Designing a minibinder for a Peptoniphilus protein

The target is the Fe/B12 periplasmic-binding domain-containing protein from Peptoniphilus.

Target sequence: MKKKYLIILLTLPLIFSGCKKTNSEAANSSQEAPKNSIQSEKVEAEDTSAKENQDKQIEEKYNIVALTRNISLILKEIGYENVGGTVEEAKDLYPEAKIIGNEKNPDPDLVFDVYPDLILTDSSNHSDFLSKMHDYNFKKQCRSMTYPLSSAPSLEEYIYVFCKDIDYPKYSEENPIPEDLLNKIEKELNQ

Starting binder: SLTKSERLELQFILANLQSALKDFQNEMKFHAKGSRNYRSLKAKAKRAKAKIAVTKQILADNA

Computed backbone of the complex, before any changes:
Amino acid sequence: MKKKYLIILLTLPLIFSGCKKTNSEAANSSQEAPKNSIQSEKVEAEDTSAKENQDKQIEEKYNIVALTRNISLILKEIGYENVGGTVEEAKDLYPEAKIIGNEKNPDPDLVFDVYPDLILTDSSNHSDFLSKMHDYNFKKQCRSMTYPLSSAPSLEEYIYVFCKDIDYPKYSEENPIPEDLLNKIEKELNQ
Amino acid sequence: SLTKSERLELQFILANLQSALKDFQNEMKFHAKGSRNYRSLKAKAKRAKAKIAVTKQILADNA
């Protein structure tokens, strides 16, 4: 029982990669032991604390490099602070992050220097850059993910998939993003 | 039990994880404790150790 369950968890990355020759970030894509699951509910009923905005109760497992202002903006508005690098266009959103270039020309060497776990973009224009990260991703336990804004039927659904995929289950269908925050993000993305 | 292909894949994954762990631990030495890079490398090392342990257990249980 334990063995078969563990094999399934470990082989999921192998199945997702499909073939070893692509040697994608299969080992990390499975998040084989994320146990991150049930964020805060067990911790403290700290009191009615403005609970809907208790972003610190959820572990920010991954050091993220965001390759666009759009990704950085979404991360900022959902309260994700473990962002080691971003682009010049988003310096105002993450002033302590390393600037790893600009949206047109992210620099792989600068990205390597922050030791990311996830490299995120919403733009297909980054495909050449992401190909340069292939060896790093395989050898350094990192994943690259492209999340076009058009990949979901709405911004709300986009954010729920996004939160799930970065292991930050703050917002989901079961724990919806507040409507005023959603509207704020939508306005900011349309600037 | 594991097929021969599954065993080879796990051995490849294990070797990659062991190499990554060694690299993370070596790189930590070049960063101040408490720096962002030190913390990122330490987290990577911790996750790699956990994955190594699980992978070794699966291989041992299916030897």

All structures and outcomes here are computed predictions, not measurements.

1. Q: What's the predicted verdict on S40T+T55V?

A: Favourable: modelled binding improves. In the binder's second helix, S40 hydrogen-bonds to target N63 and the backbone of Y115, whereas T40, with its extra methyl group, packs against both. Position 55 makes no lasting contact either way. Better packing may explain the gain, though neither substitution is tested alone. This mutant becomes the parent.

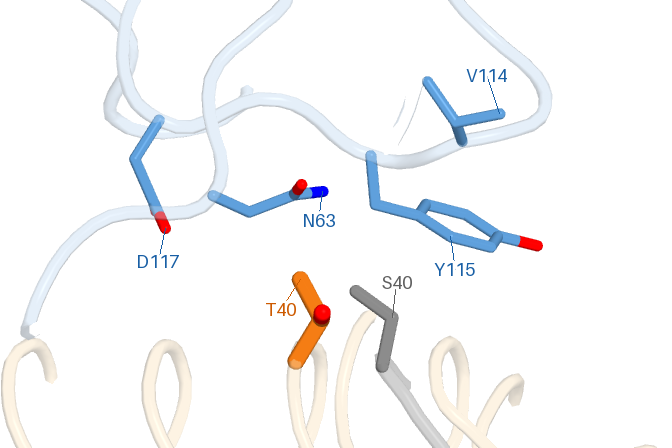
S40T near target N63, Y115 and D117, with the old side chain gray, the new one orange and target residues blue. Each close-up shows one of several predicted models, with close polar atoms joined by dashes; the text counts only contacts that most of the models share.

2. Q: True or false: I13L+A50S changes predicted binding very little.

A: True. Neither original residue holds on to the target. L13, in the first helix, only grazes target L12, and S50, in the second, finds no partner. The parent stays.

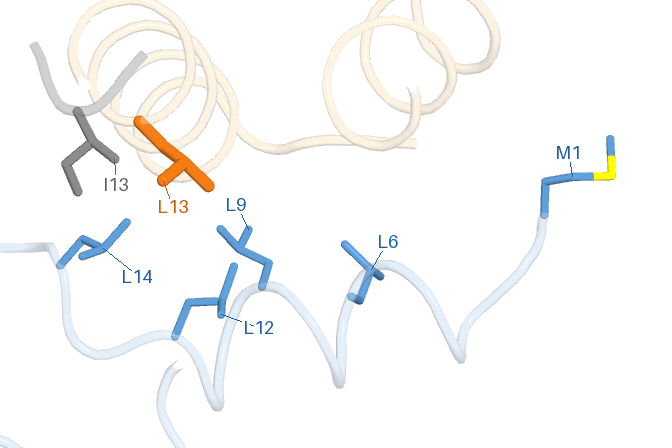
I13L with target L9, L12 and L14.

3. Q: Would A20Y+R47L be predicted to bind better or worse than the parent?

A: Far worse. No reliable binding arrangement emerges. In the parent, first-helix A20 brushes target K139 and Q141, where tyrosine may not fit. Second-helix R47 forms a salt bridge with target D117, hydrogen-bonds to the K61 backbone and rests against Y62. Leucine can make neither polar bond, so either substitution could be responsible.

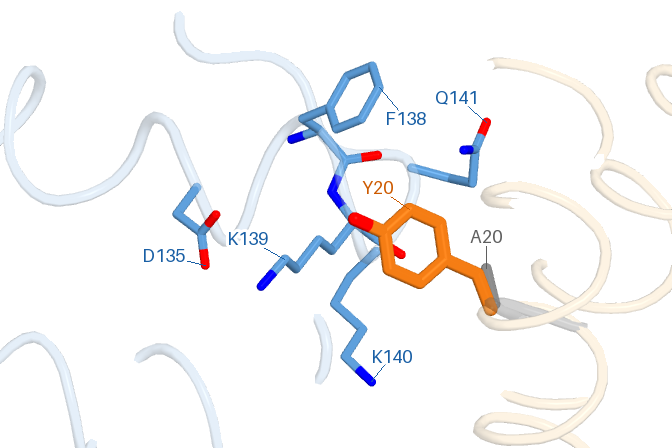
A20Y laid onto the parent's pose, beside target F138, K139 and Q141.

4. Q: Is L41I+V55Y expected to be affinity-enhancing or affinity-reducing?

A: Expected to be reducing. I41 packs against target Y115 as L41 did, and position 55 stays out of steady contact. The binder shifts, and its E27 trades a hydrogen bond to target Y115 for a salt bridge with K140. That exchange may matter, but the substituted residues' own contacts offer no explanation.

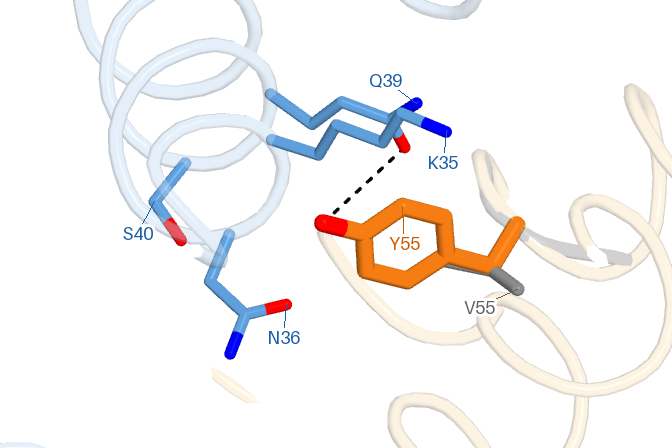
V55Y with target N36, Q39 and S40, the parent laid onto the new pose.

5. Q: What's the likely effect of L2Y?

A: Likely no real change in binding. In the binder's opening loop, tyrosine reaches target Y5, which leucine did not, while binder L17 loses its packing on target Q141. The two effects may cancel, and the parent is kept.

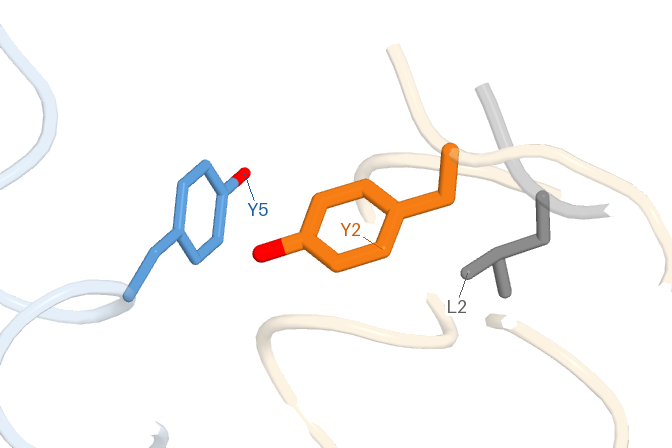
L2Y beside target Y5.

6. Q: True or false: E9Y+F24L would cost the binder some predicted binding.

A: True, modelled binding weakens. Both sit in the first helix. Position 9 has no stable contact before or after, but F24 lay against target K140 and Q141, and the smaller leucine only skims Q141. Binder F12 and N16 also lose interactions with target F138. This suggests the ring matters, although the paired change cannot settle it.

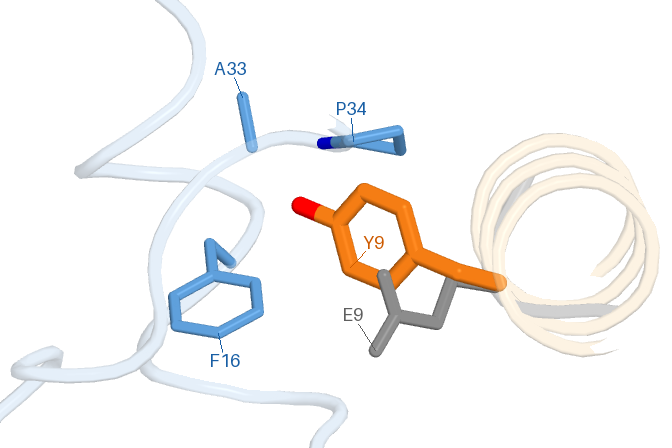
E9Y with target F16, A33 and P34, the parent laid onto the new pose.

7. Q: What's the predicted verdict on D23Y?

A: Favourable, with stronger modelled binding. First-helix D23 forms a salt bridge with target K140; tyrosine instead packs against both K140 and Y115. Binder E27 also settles against Y115, and L10 against target L9. Lysine has a long hydrocarbon stem, and covering it alongside an aromatic neighbour seems worth more than pairing with its charge. This mutant is the new parent.

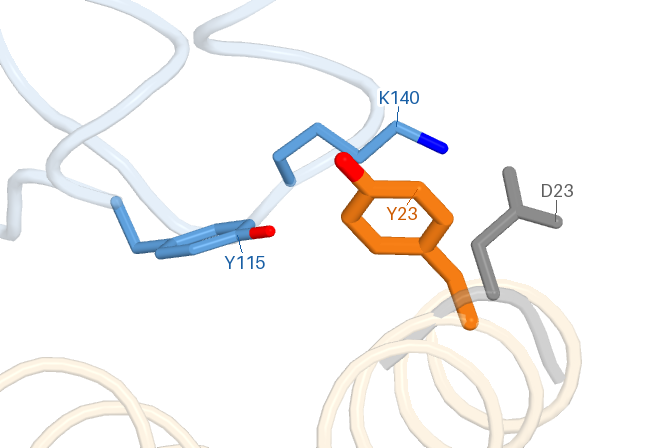
D23Y beside target Y115 and K140.

8. Q: True or false: L17A+I58L changes predicted binding very little.

A: False; modelled binding deteriorates. A17 grazes target Q141 as L17 did, and L58, near the end of the second helix, keeps isoleucine's contact with target Y5. Binder A20 gains packing on target Q141 while L10 loses target L9. These small differences leave the cause unclear.

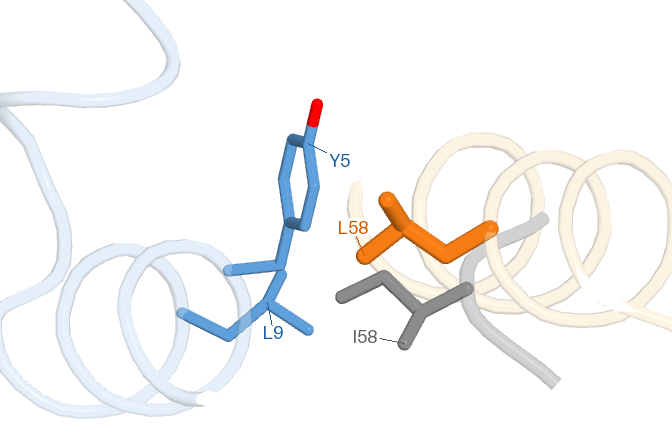
I58L beside target Y5 and L9.

9. Q: Would F12M+Y23D be predicted to bind better or worse than the parent?

A: Worse. In the first helix, F12 packs against target F138, and flexible methionine fails to hold that contact. D23 recovers its salt bridge with target K140 but gives up the tyrosine's packing, and binder E27 turns from target Y115 to K140. The result fits mutant 7, so how much F12M contributes is uncertain.

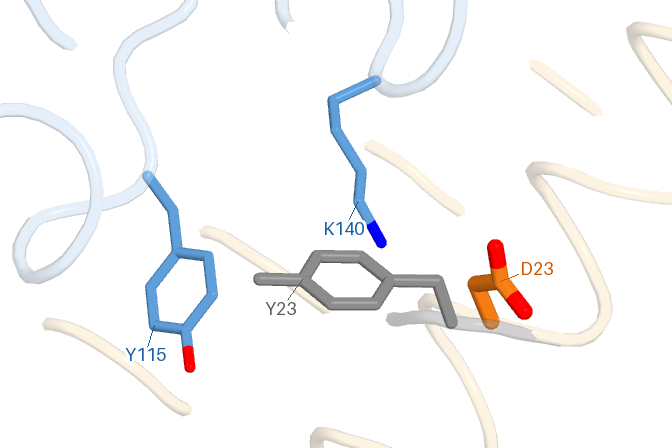
Y23D beside target Y115 and K140.

10. Q: Is A20Q+Y23E expected to be affinity-enhancing or affinity-reducing?

A: Expected to be strongly reducing. Q20 goes well beyond alanine's light touch, packing on target K139 and hydrogen-bonding to Q141 and the F138 backbone. E23 replaces aromatic packing with a salt bridge to target K140. But the binder shifts, and its F12 and N16 lose interactions with F138. The new polar bonds apparently cannot repay what is displaced.

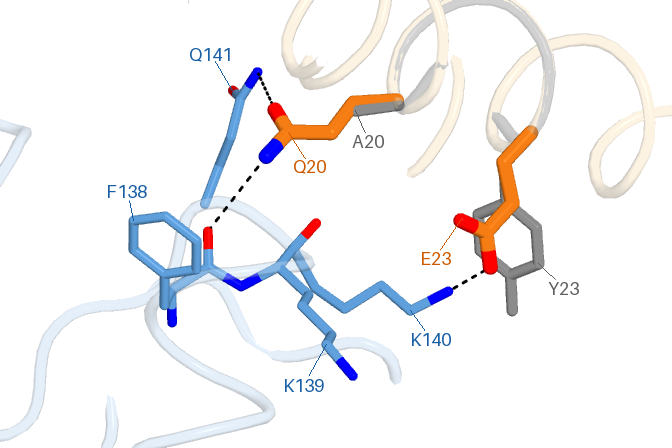
A20Q+Y23E with target F138, K139, K140 and Q141, the parent laid onto the new pose.

11. Q: What's the likely effect of A20E?

A: Likely a large loss in binding. Alanine sits lightly against target K139 and Q141; with glutamate, no dependable complex is predicted, despite the nearby lysines. Tyrosine and glutamine here also appeared in much poorer mutants, so the simplest inference is that position 20 has little room.

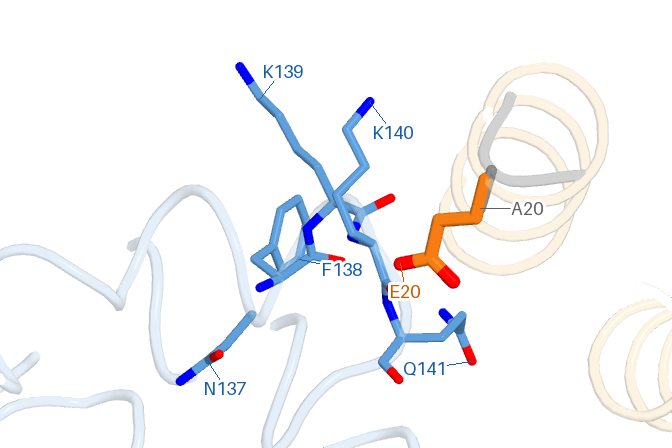
A20E laid onto the parent's pose, beside target F138, K139, K140 and Q141.

12. Q: True or false: E9Y would cost the binder some predicted binding.

A: False; modelled binding is retained. In this parent E9 rests against target F16, and tyrosine lets that contact go, so it appears dispensable. The parent stands, and suspicion for mutant 6 falls further on F24L.

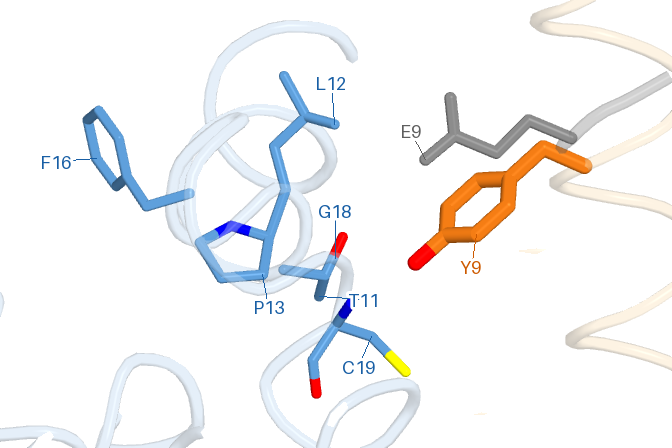
E9Y with target L12, P13 and F16.

13. Q: What's the predicted verdict on H31F+N37F?

A: Very unfavourable, with much weaker modelled binding. H31, in the loop between the helices, hydrogen-bonds to target Y115, and second-helix N37 to the backbone of target D113. Both phenylalanines preserve packing on Y115, and F37 adds V114, but neither side chain can form those bonds. Binder T40 also slips off Y115. This patch probably needs polar partners at one or both positions.

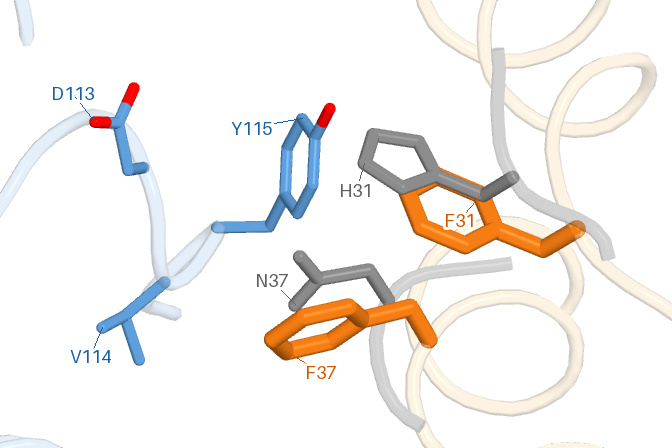
H31F+N37F beside target D113, V114 and Y115.

14. Q: True or false: I13T+K44R changes predicted binding very little.

A: False; modelled binding declines. Second-helix K44 forms a salt bridge with target D117 and hydrogen-bonds to the backbones of P116, K140 and Q141. Arginine keeps these and adds the Y115 backbone, while T13 newly packs on target L12 and I15. Yet binder F24 comes away from K140 and Q141. Arginine's larger head may push it off, though I13T could also contribute.

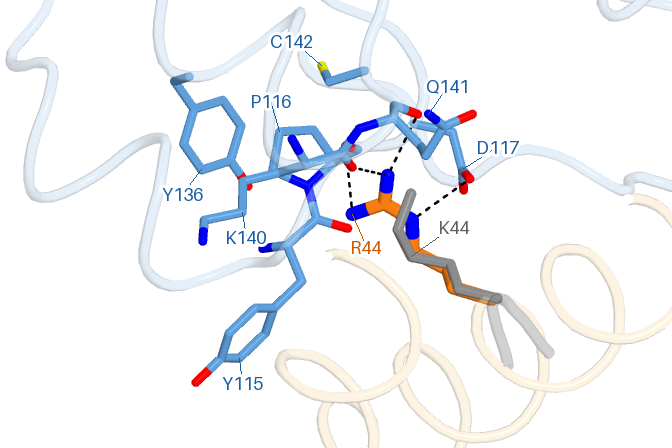
K44R among target Y115, P116, D117, K140 and Q141.

15. Q: Would F24L be predicted to bind better or worse than the parent?

A: Worse. Leucine keeps target Q141 but loses K140. As the binder shifts, Y23 leaves target Y115, and F12 and N16 lose interactions with target F138, as in mutant 6. New packing on F138 and K139 does not compensate. The phenylalanine ring seems to hold the first helix in position.

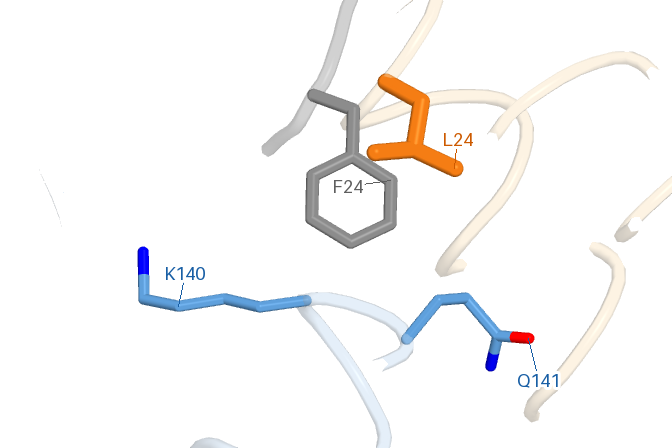
F24L beside target K140 and Q141.

The best design is mutant 7, which carries D23Y+S40T+T55V and is predicted to bind far better than the starting binder, with a confidently modelled interface.

Final binder: SLTKSERLELQFILANLQSALKYFQNEMKFHAKGSRNYRTLKAKAKRAKAKIAVVKQILADNA

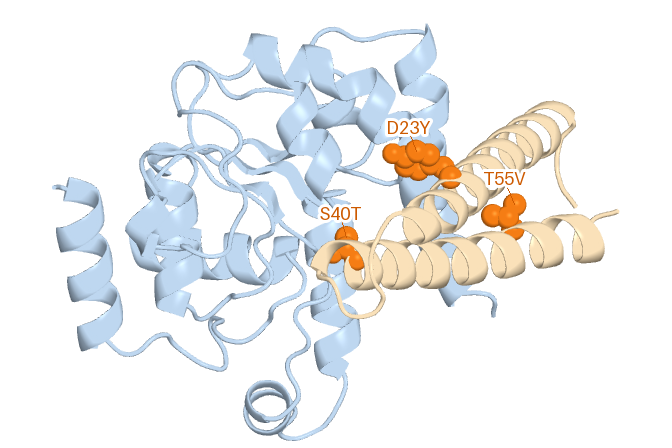
The final complex, with the target pale blue, the binder pale orange and side chains that differ from the start as orange spheres.

The predictions favour a binder that surrounds target Y115 and grips the stretch from F138 to Q141. On the binder, that means aromatic rings at 23 and 24 against target K140, and probably F12 beside N16 at target F138. Around Y115, they favour packing from T40 and L41, with hydrogen bonding from E27, H31 and N37. Positive K44 and R47 meet target D117 and nearby backbone, although these preferences, like most around Y115, rest on paired changes or retained contacts.

The predictions argue against enlarging A20, putting an acid at 23, shrinking F24, or making 31 and 37 both nonpolar. Binder positions 2, 9 and 50 appear tolerant. Extra contacts seem to help only when the existing ones around target Y115, F138 and K140 stay in place.